# Minibinder variants against a GHKL domain-containing protein

The target was a GHKL domain-containing protein from Enterobacterales.

Target sequence: KDSLDILYKWFTWSGESKTSFDMKAAMDKAISAVEQFHSWMNITLIQKNESDTQFKGKYFTDTVMILTLLFENAVKHSNFKDSCHINIHVYESGAKININVNNKINAPLNSDEQKIIYDINEDLEKNIIDNSTKDNGSGLYKVKKILTHHLKTDSKVYISCKDTDFNVFISFSKIGNIIHE

Starting binder sequence: MKMIIVDLEINGKIFRVEIPEHMYEAYLKLKEKYEKNKGDKEIEDDFNFLLMFLKIYFGGIEI

In silico complex, binder last:
């Protein structure tokens, strides 16, 4: 288990020339990476970005990593053969940035799957996220770790699945050190 | 799904990961592109991001 701090320092140094970025730039980079992993799949990303917030450039790689984890989770759990539709809504509410990633799944979750989601949500809420393998391959404990330890911001990460609509919700504070002025 | 064991070199350290075959195929393509295009900053950044993603996502263990 390597420290994310080592990777963060390396990414910050490698991404050095970016003064600031917005969520669109990060989303564009993240979806490009996911498309390379799934070159046979027709992935459609529908973006509704209602945030003009500029972030400090040193957080670009962390933000791209968060979004890549979210999009990969959406592709992995969609279970469609050769296409995937991902909707991402970025919006602000008070001093928080909110991100909702939605994809369709083939069928409503069965009771075992619902139990897994419930357990992941409890761990995310209680910040019991040290063992990243306990998230059933979702990557969401890693997302929470990046928000907490790299961006150092108050955050929530939550899964909600109703019928065949699978949603991952992220909320994190703009207050503090991540905004480019 | 077929899993492949690969050793990733990141900052002089080697991390062993087990990844799906389709991601291993993407890794090989980007690695080749990186090796043929030394000095191309965008290609280097893409390959390094891939290494970091794979290590993080699949829980790479230093060996």
């Amino acid at each position: 288990k390597d420290s994310l701090d080592i990777l963060y320092k390396w990414f910050t140094w490698s991404g050095e020339s970016k003064t600031s970025f917005d969520m669109k730039a990060a989303m564009d980079k993240a979806i490009s990476a996911v498309e390379q992993f799934h070159s046979w799949m027709n992935i459609t990303l529908i973006q509704k970005n209602e945030s003009d917030t500029q972030f400090k450039g040193k957080y670009f790689t962390d933000t791209v990593m968060i979004l890549t984890l979210l999009f990969e989770n959406a592709v992995k759990h969609s279970n469609f053969k050769d296409s995937c539709h991902i909707n991402i809504h970025v919006y602000e509410s008070g001093a928080k940035i909110n991100i909702n990633v939605n994809n369709k799944i083939n069928a409503p979750l069965n009771s075992d799957e619902q139990k897994i989601i419930y357990d992941i949500n409890e761990d995310l809420e209680k910040n019991i996220i040290d063992n990243s393998t306990k998230d059933n391959g979702s990557g969401l404990y890693k997302v929470k770790k990046i928000l907490t330890h790299h961006l150092k911001t108050d955050s929530k990460v939550y899964i909600s699945c109703k019928d065949t609509d699978f949603n991952v919700f992220i909320s994190f504070s703009k207050i503090g050190n991540i905004i480019h002025e | 799904m077929k899993m492949i064991i690969v050793d990733l070199e990141i900052n002089g350290k080697i991390f062993r990961v087990e990844i799906p075959e389709h991601m291993y195929e993407a890794y090989l393509k980007l690695k080749e592109k990186y090796e043929k295009n030394k000095g191309d900053k965008e290609i280097e950044d893409d390959f390094n991001f891939l290494l970091m993603f794979l290590k993080i996502y699949f829980g790479g263990i230093e060996i």

All structures were modelled, and every verdict on binding was a prediction drawn from them rather than a measurement.

1. The first candidate carried binder mutations M23E in helix 1 and I56L in helix 2, and was a poorer predicted binder than the starting design, which remained the baseline. M23 had rested against target E72, and I56 against target L4, L7, M65 and K142. The candidate could not be placed reliably. A glutamate facing E72 may have been repelled, although the altered branching at position 56 could also have mattered.

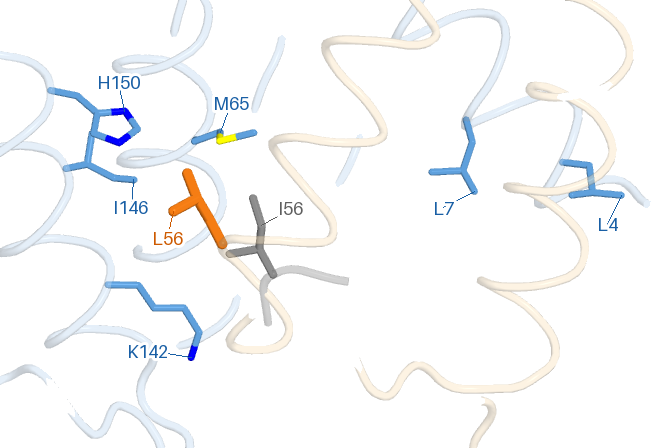
Binder mutation I56L (old side chain gray, new one orange) is shown with target residues in blue, including L4, L7, M65 and K142. Dashes in these pictures mark polar contacts in a single prediction; some don't hold up in repeat predictions, and the text doesn't count them.

2. The loop mutations N11Y and E62D were together predicted to be about neutral, and neither was kept. The tyrosine lay against target W10 as the asparagine had, so its ring found no new partner. Position 62 made no consistent target contact with either acidic side chain.

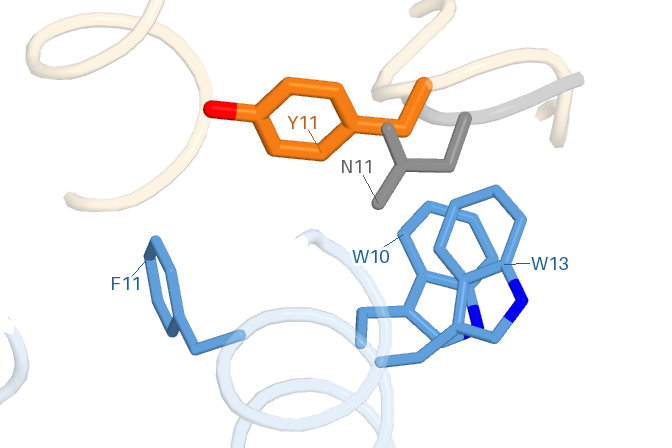
N11Y is shown near target W10, F11 and W13, with the old binder superimposed on the new pose.

3. With N48K and F53A, both in helix 2, predicted affinity was lower than the baseline's. N48 had touched target W10, while F53 had sat among target F37, M65, T68 and L69. No dependable pose emerged. Alanine probably left that largely nonpolar patch unfilled, but its effect could not be separated from the lysine's.

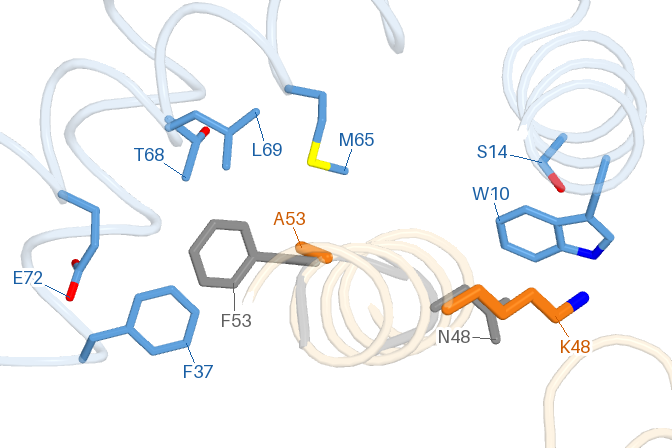
F53A and N48K are overlaid on the earlier pose, near target W10, F37, M65, T68 and L69.

4. The pairing of F15M in strand 2 with F53D was disfavored by the calculation. F15 had made no consistent target contact, whereas F53 had covered the patch around target F37 and M65. The cost of burying a charge there was the likelier cause, though the candidate's binding geometry was too uncertain to confirm it.

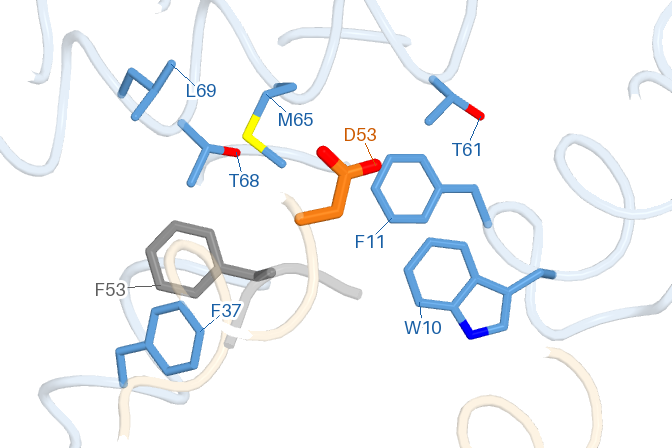
F53D is shown with target residues including F37, M65, T68 and L69.

5. M23Y with I56V gave a far better predicted binder, which became the baseline. Y23 kept the methionine's contact with target E72, hydrogen-bonded to it and also reached target F37. Tyrosine plausibly suited this spot by offering a ring to the aromatic neighbor and a hydroxyl to the carboxylate. The smaller V56 retained target M65 and K142 but let go of L4 and L7. Elsewhere, binder E42 gained a salt bridge to target K29, and binder D45 met target W13 and hydrogen-bonded to the S14 backbone. Neither mutation was tested alone.

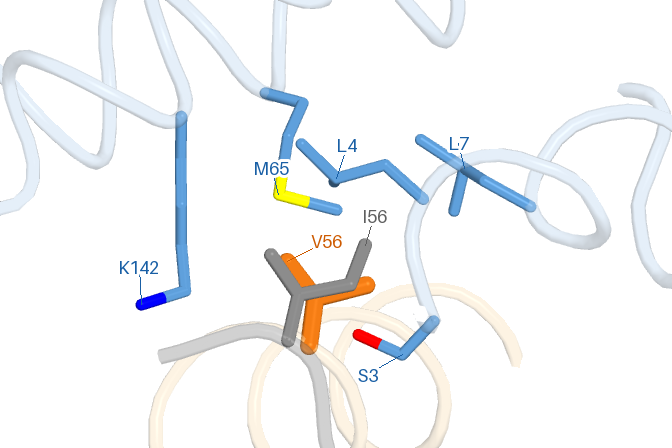
I56V is shown beside target S3, L4, L7, M65 and K142.

6. Y23V and N48Q were predicted to be strongly deleterious as a pair. In the baseline, Y23 had spanned target F37 and E72, and N48 had touched target F11. The new contacts could not be modelled with confidence, but valine lacked both the reach and the hydroxyl of tyrosine, which could account for the loss.

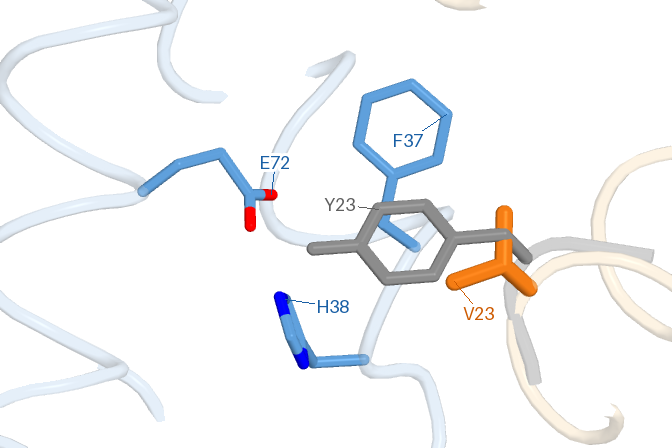
Y23V is overlaid on the earlier pose beside target F37, H38 and E72.

7. The candidate with F15Y and F53L had much lower predicted affinity. F15 had lacked a steady partner, while F53 had contacted target F37, M65, T68, L69 and E72. No reliable complex was obtained. Since leucine preserved the nonpolar character, the result suggested that this patch also called for the size and flat shape of a phenyl ring.

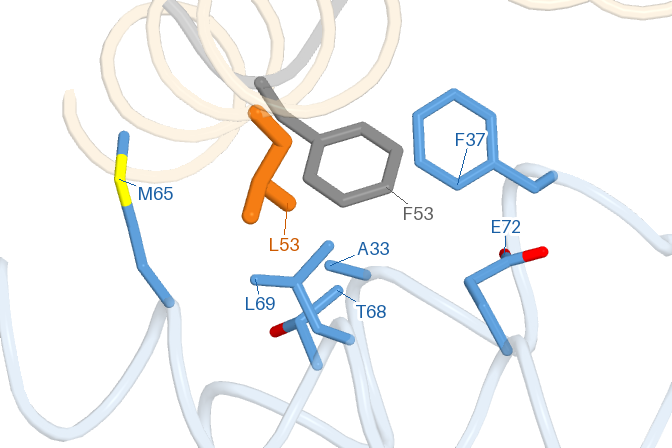
F53L is shown among target A33, F37, M65, T68, L69 and E72.

8. F49Y in helix 2 and G59D in the following loop were favored by the calculation, and both entered the baseline. Y49 stayed against target A33, V64 and M65 and no longer touched F11 or W13 in this model, but it added hydrogen bonds to T68 and the V64 backbone. Where glycine had had no steady partner, D59 formed a salt bridge with target K142 and a hydrogen bond to target S132. The backbones of binder V56 and Y57 also gained hydrogen bonds to K142, while the E42 and D45 contacts from candidate 5 disappeared. The new polar pairings at either mutated site could have supplied the gain.

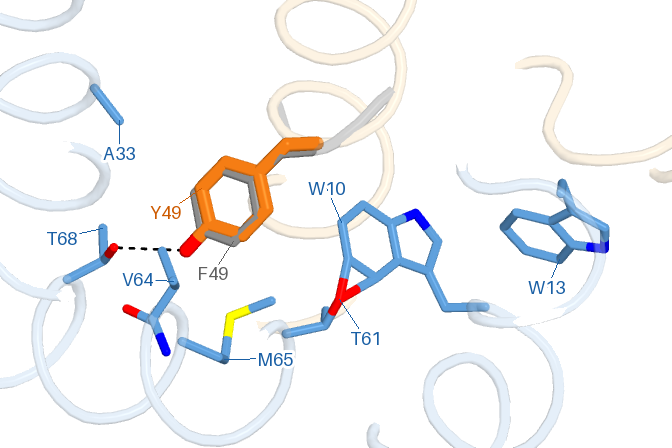
F49Y is shown with target residues including W13, A33, V64, M65 and T68.

9. F53Y and Y57F, both in helix 2, made a far poorer predicted binder than the new baseline. Y53 kept target F37, M65, T68 and L69 and added E72. F57, like the tyrosine, lay against target L69 and hydrogen-bonded to target K142 through its own backbone. These nearly unchanged contacts did not explain so large a drop.

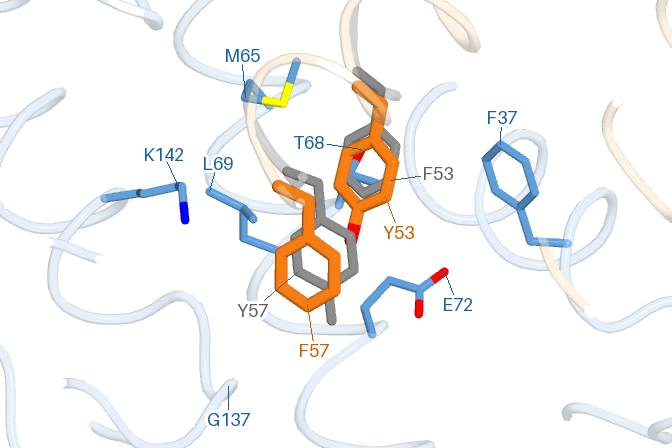
F53Y and Y57F are shown with target F37, M65, T68, L69, E72, G137 and K142.

10. With L30M in helix 1 and L50S in helix 2, predicted affinity was higher, and both were carried into the baseline. L30 had touched target Q36, and the longer, flexible methionine reached target F37 as well. S50 remained against F37, as leucine had. The smaller residue may have made room for the methionine, though neither was tested separately. Binder K13 gained contact with target W10 and binder D45 recovered target W13 and S14, while binder D46 lost its salt bridge to target K29 and binder F53 lost target L69.

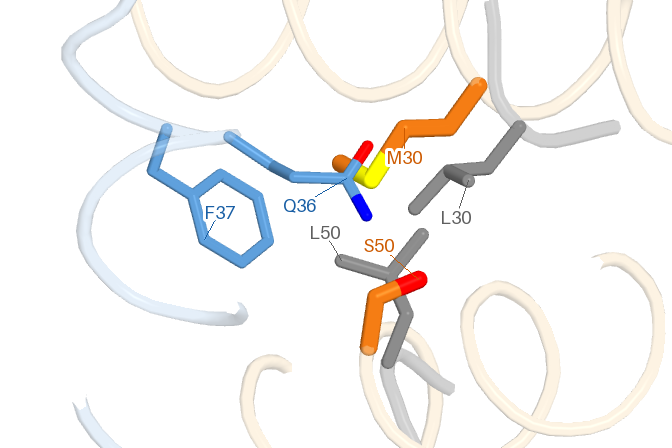
L30M and L50S are shown next to target Q36 and F37.

11. The combination of F15L with K41R, in helix 2, was predicted to be deleterious. F15 by now lay against target W10, as did its replacement. K41 had only grazed target S14, and arginine brushed S14 and E16. Binder D46 and Y49 gained contact with target K29, and Y49 traded target A33 for F60, while binder D45 stopped nestling against target W13 and S14. No single change clearly accounted for the result.

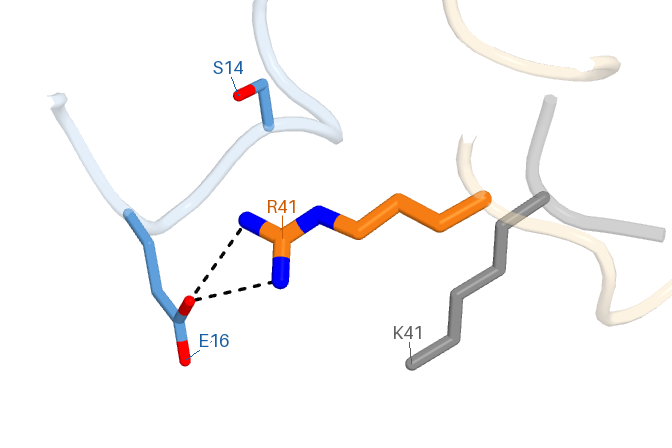
K41R is shown near target S14 and E16.

12. I10K in strand 1, together with F53W, was strongly disfavored by the calculation. Binder I10 had lightly touched target W10, whereas the lysine found no steady partner. W53 kept target F37, M65, T68 and E72 and regained L69, but binder N11 lost its hydrogen bond to the target W10 backbone. The bulky indole may have fitted poorly despite its wider reach, or the lysine may have disturbed the strand.

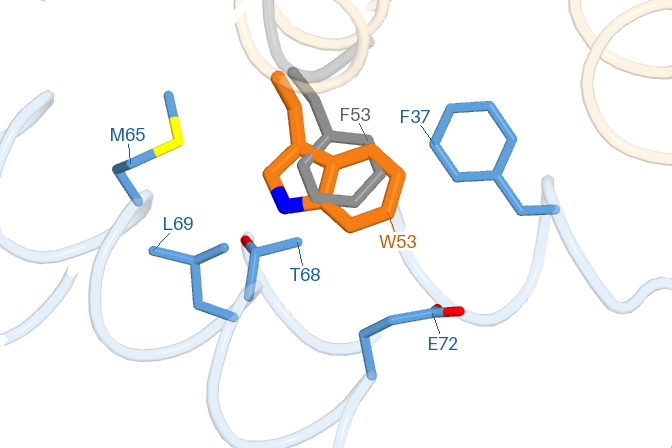
F53W is shown among target F37, M65, T68, L69 and E72.

13. N48S and L54Y, both in helix 2, yielded a poorer predicted binder. The shorter serine only skimmed target F11, against which N48 had rested, and binder Y49 also lost that residue. Y54 touched target F37 just as leucine had. Looser packing around F11 may have outweighed the gains elsewhere, which included binder V56 reaching target L7.

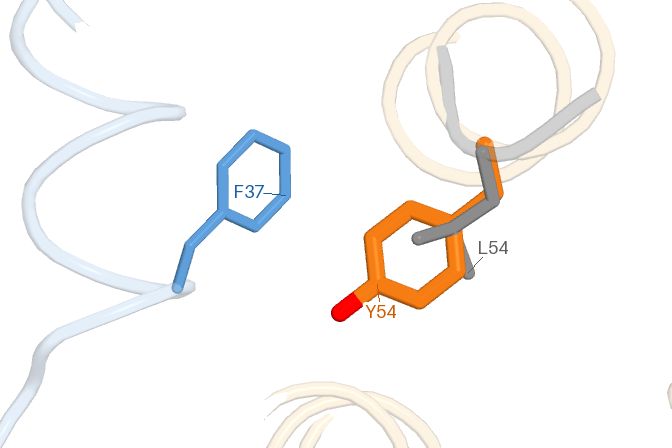
L54Y is shown beside target F37.

14. For Y57H with D59Q, predicted affinity was much lower. H57 kept the backbone hydrogen bond to target K142, but touched target E72 in place of L69 and lacked the hydrogen bond that Y57 made to the target G137 backbone in this baseline. Q59 still met K142 but, being uncharged, could not form the salt bridge. Either loss could have contributed.

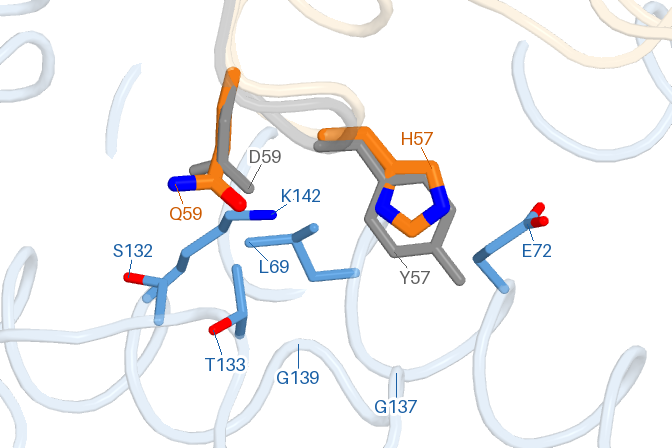
Y57H and D59Q are shown with target residues including L69, E72, S132, G137 and K142.

15. Y23R with L54I was predicted to be strongly deleterious, leaving the baseline unchanged. Both original residues had leaned on target F37, and Y23 had hydrogen-bonded to target E72. The candidate's pose was unresolved. Arginine might have paired with E72 but perhaps could not replace the ring against F37, and the β-branched isoleucine may have suited the helix less well.

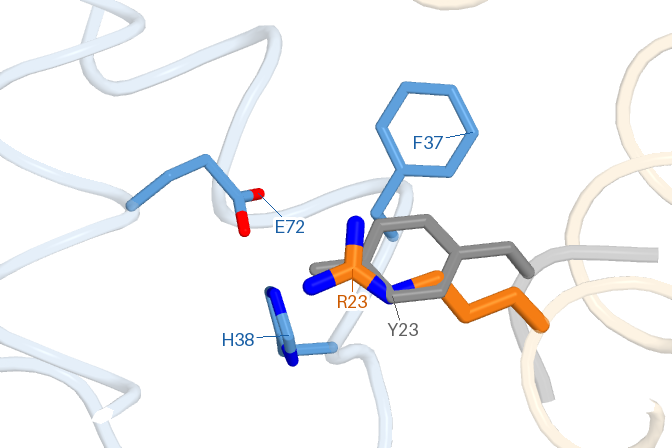
Y23R is overlaid on the earlier pose near target F37, H38 and E72.

Candidate 10 was the best design overall, with a confidently modelled interface and far higher predicted affinity than the start. It carried M23Y, L30M, F49Y, L50S, I56V and G59D.

Final binder sequence: MKMIIVDLEINGKIFRVEIPEHYYEAYLKMKEKYEKNKGDKEIEDDFNYSLMFLKVYFDGIEI

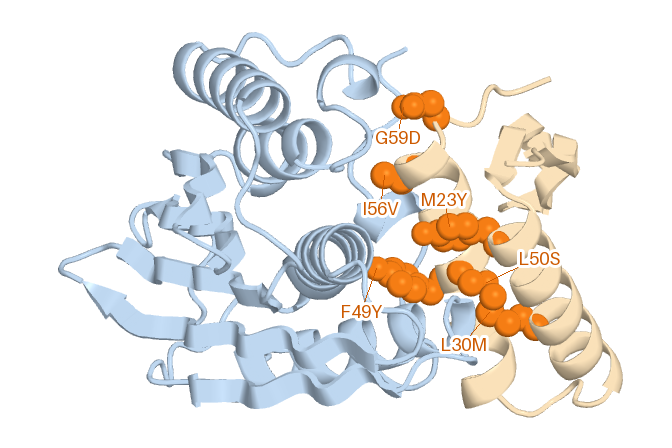
The whole final complex is shown with the target pale blue, the binder pale orange and the side chains that differ from the start as orange spheres.

The predictions favored a binder that laid helix 2 across the nonpolar surface around target F11, F37 and M65, with polar partners alongside. Because the mutations came in pairs, each preference for a single position was an inference. Phenylalanine was preferred at binder position 53, supported by M52 and V56 against target M65. Tyrosine fitted where a ring could pack and also form a hydrogen bond: at 23 with target E72, at 49 with target T68 and the V64 backbone, and at 57 with the target G137 backbone. The favored design also had an acidic residue at 59 facing target K142, and methionine at 30 with a small residue at 50 beside target F37.

The calculations argued against replacing binder F53, as candidates with smaller, charged, aliphatic or larger aromatic residues there all ranked lower. They likewise disfavored candidates that put a charged or short side chain at 23, replaced N48 or Y57, or removed the charge at 59.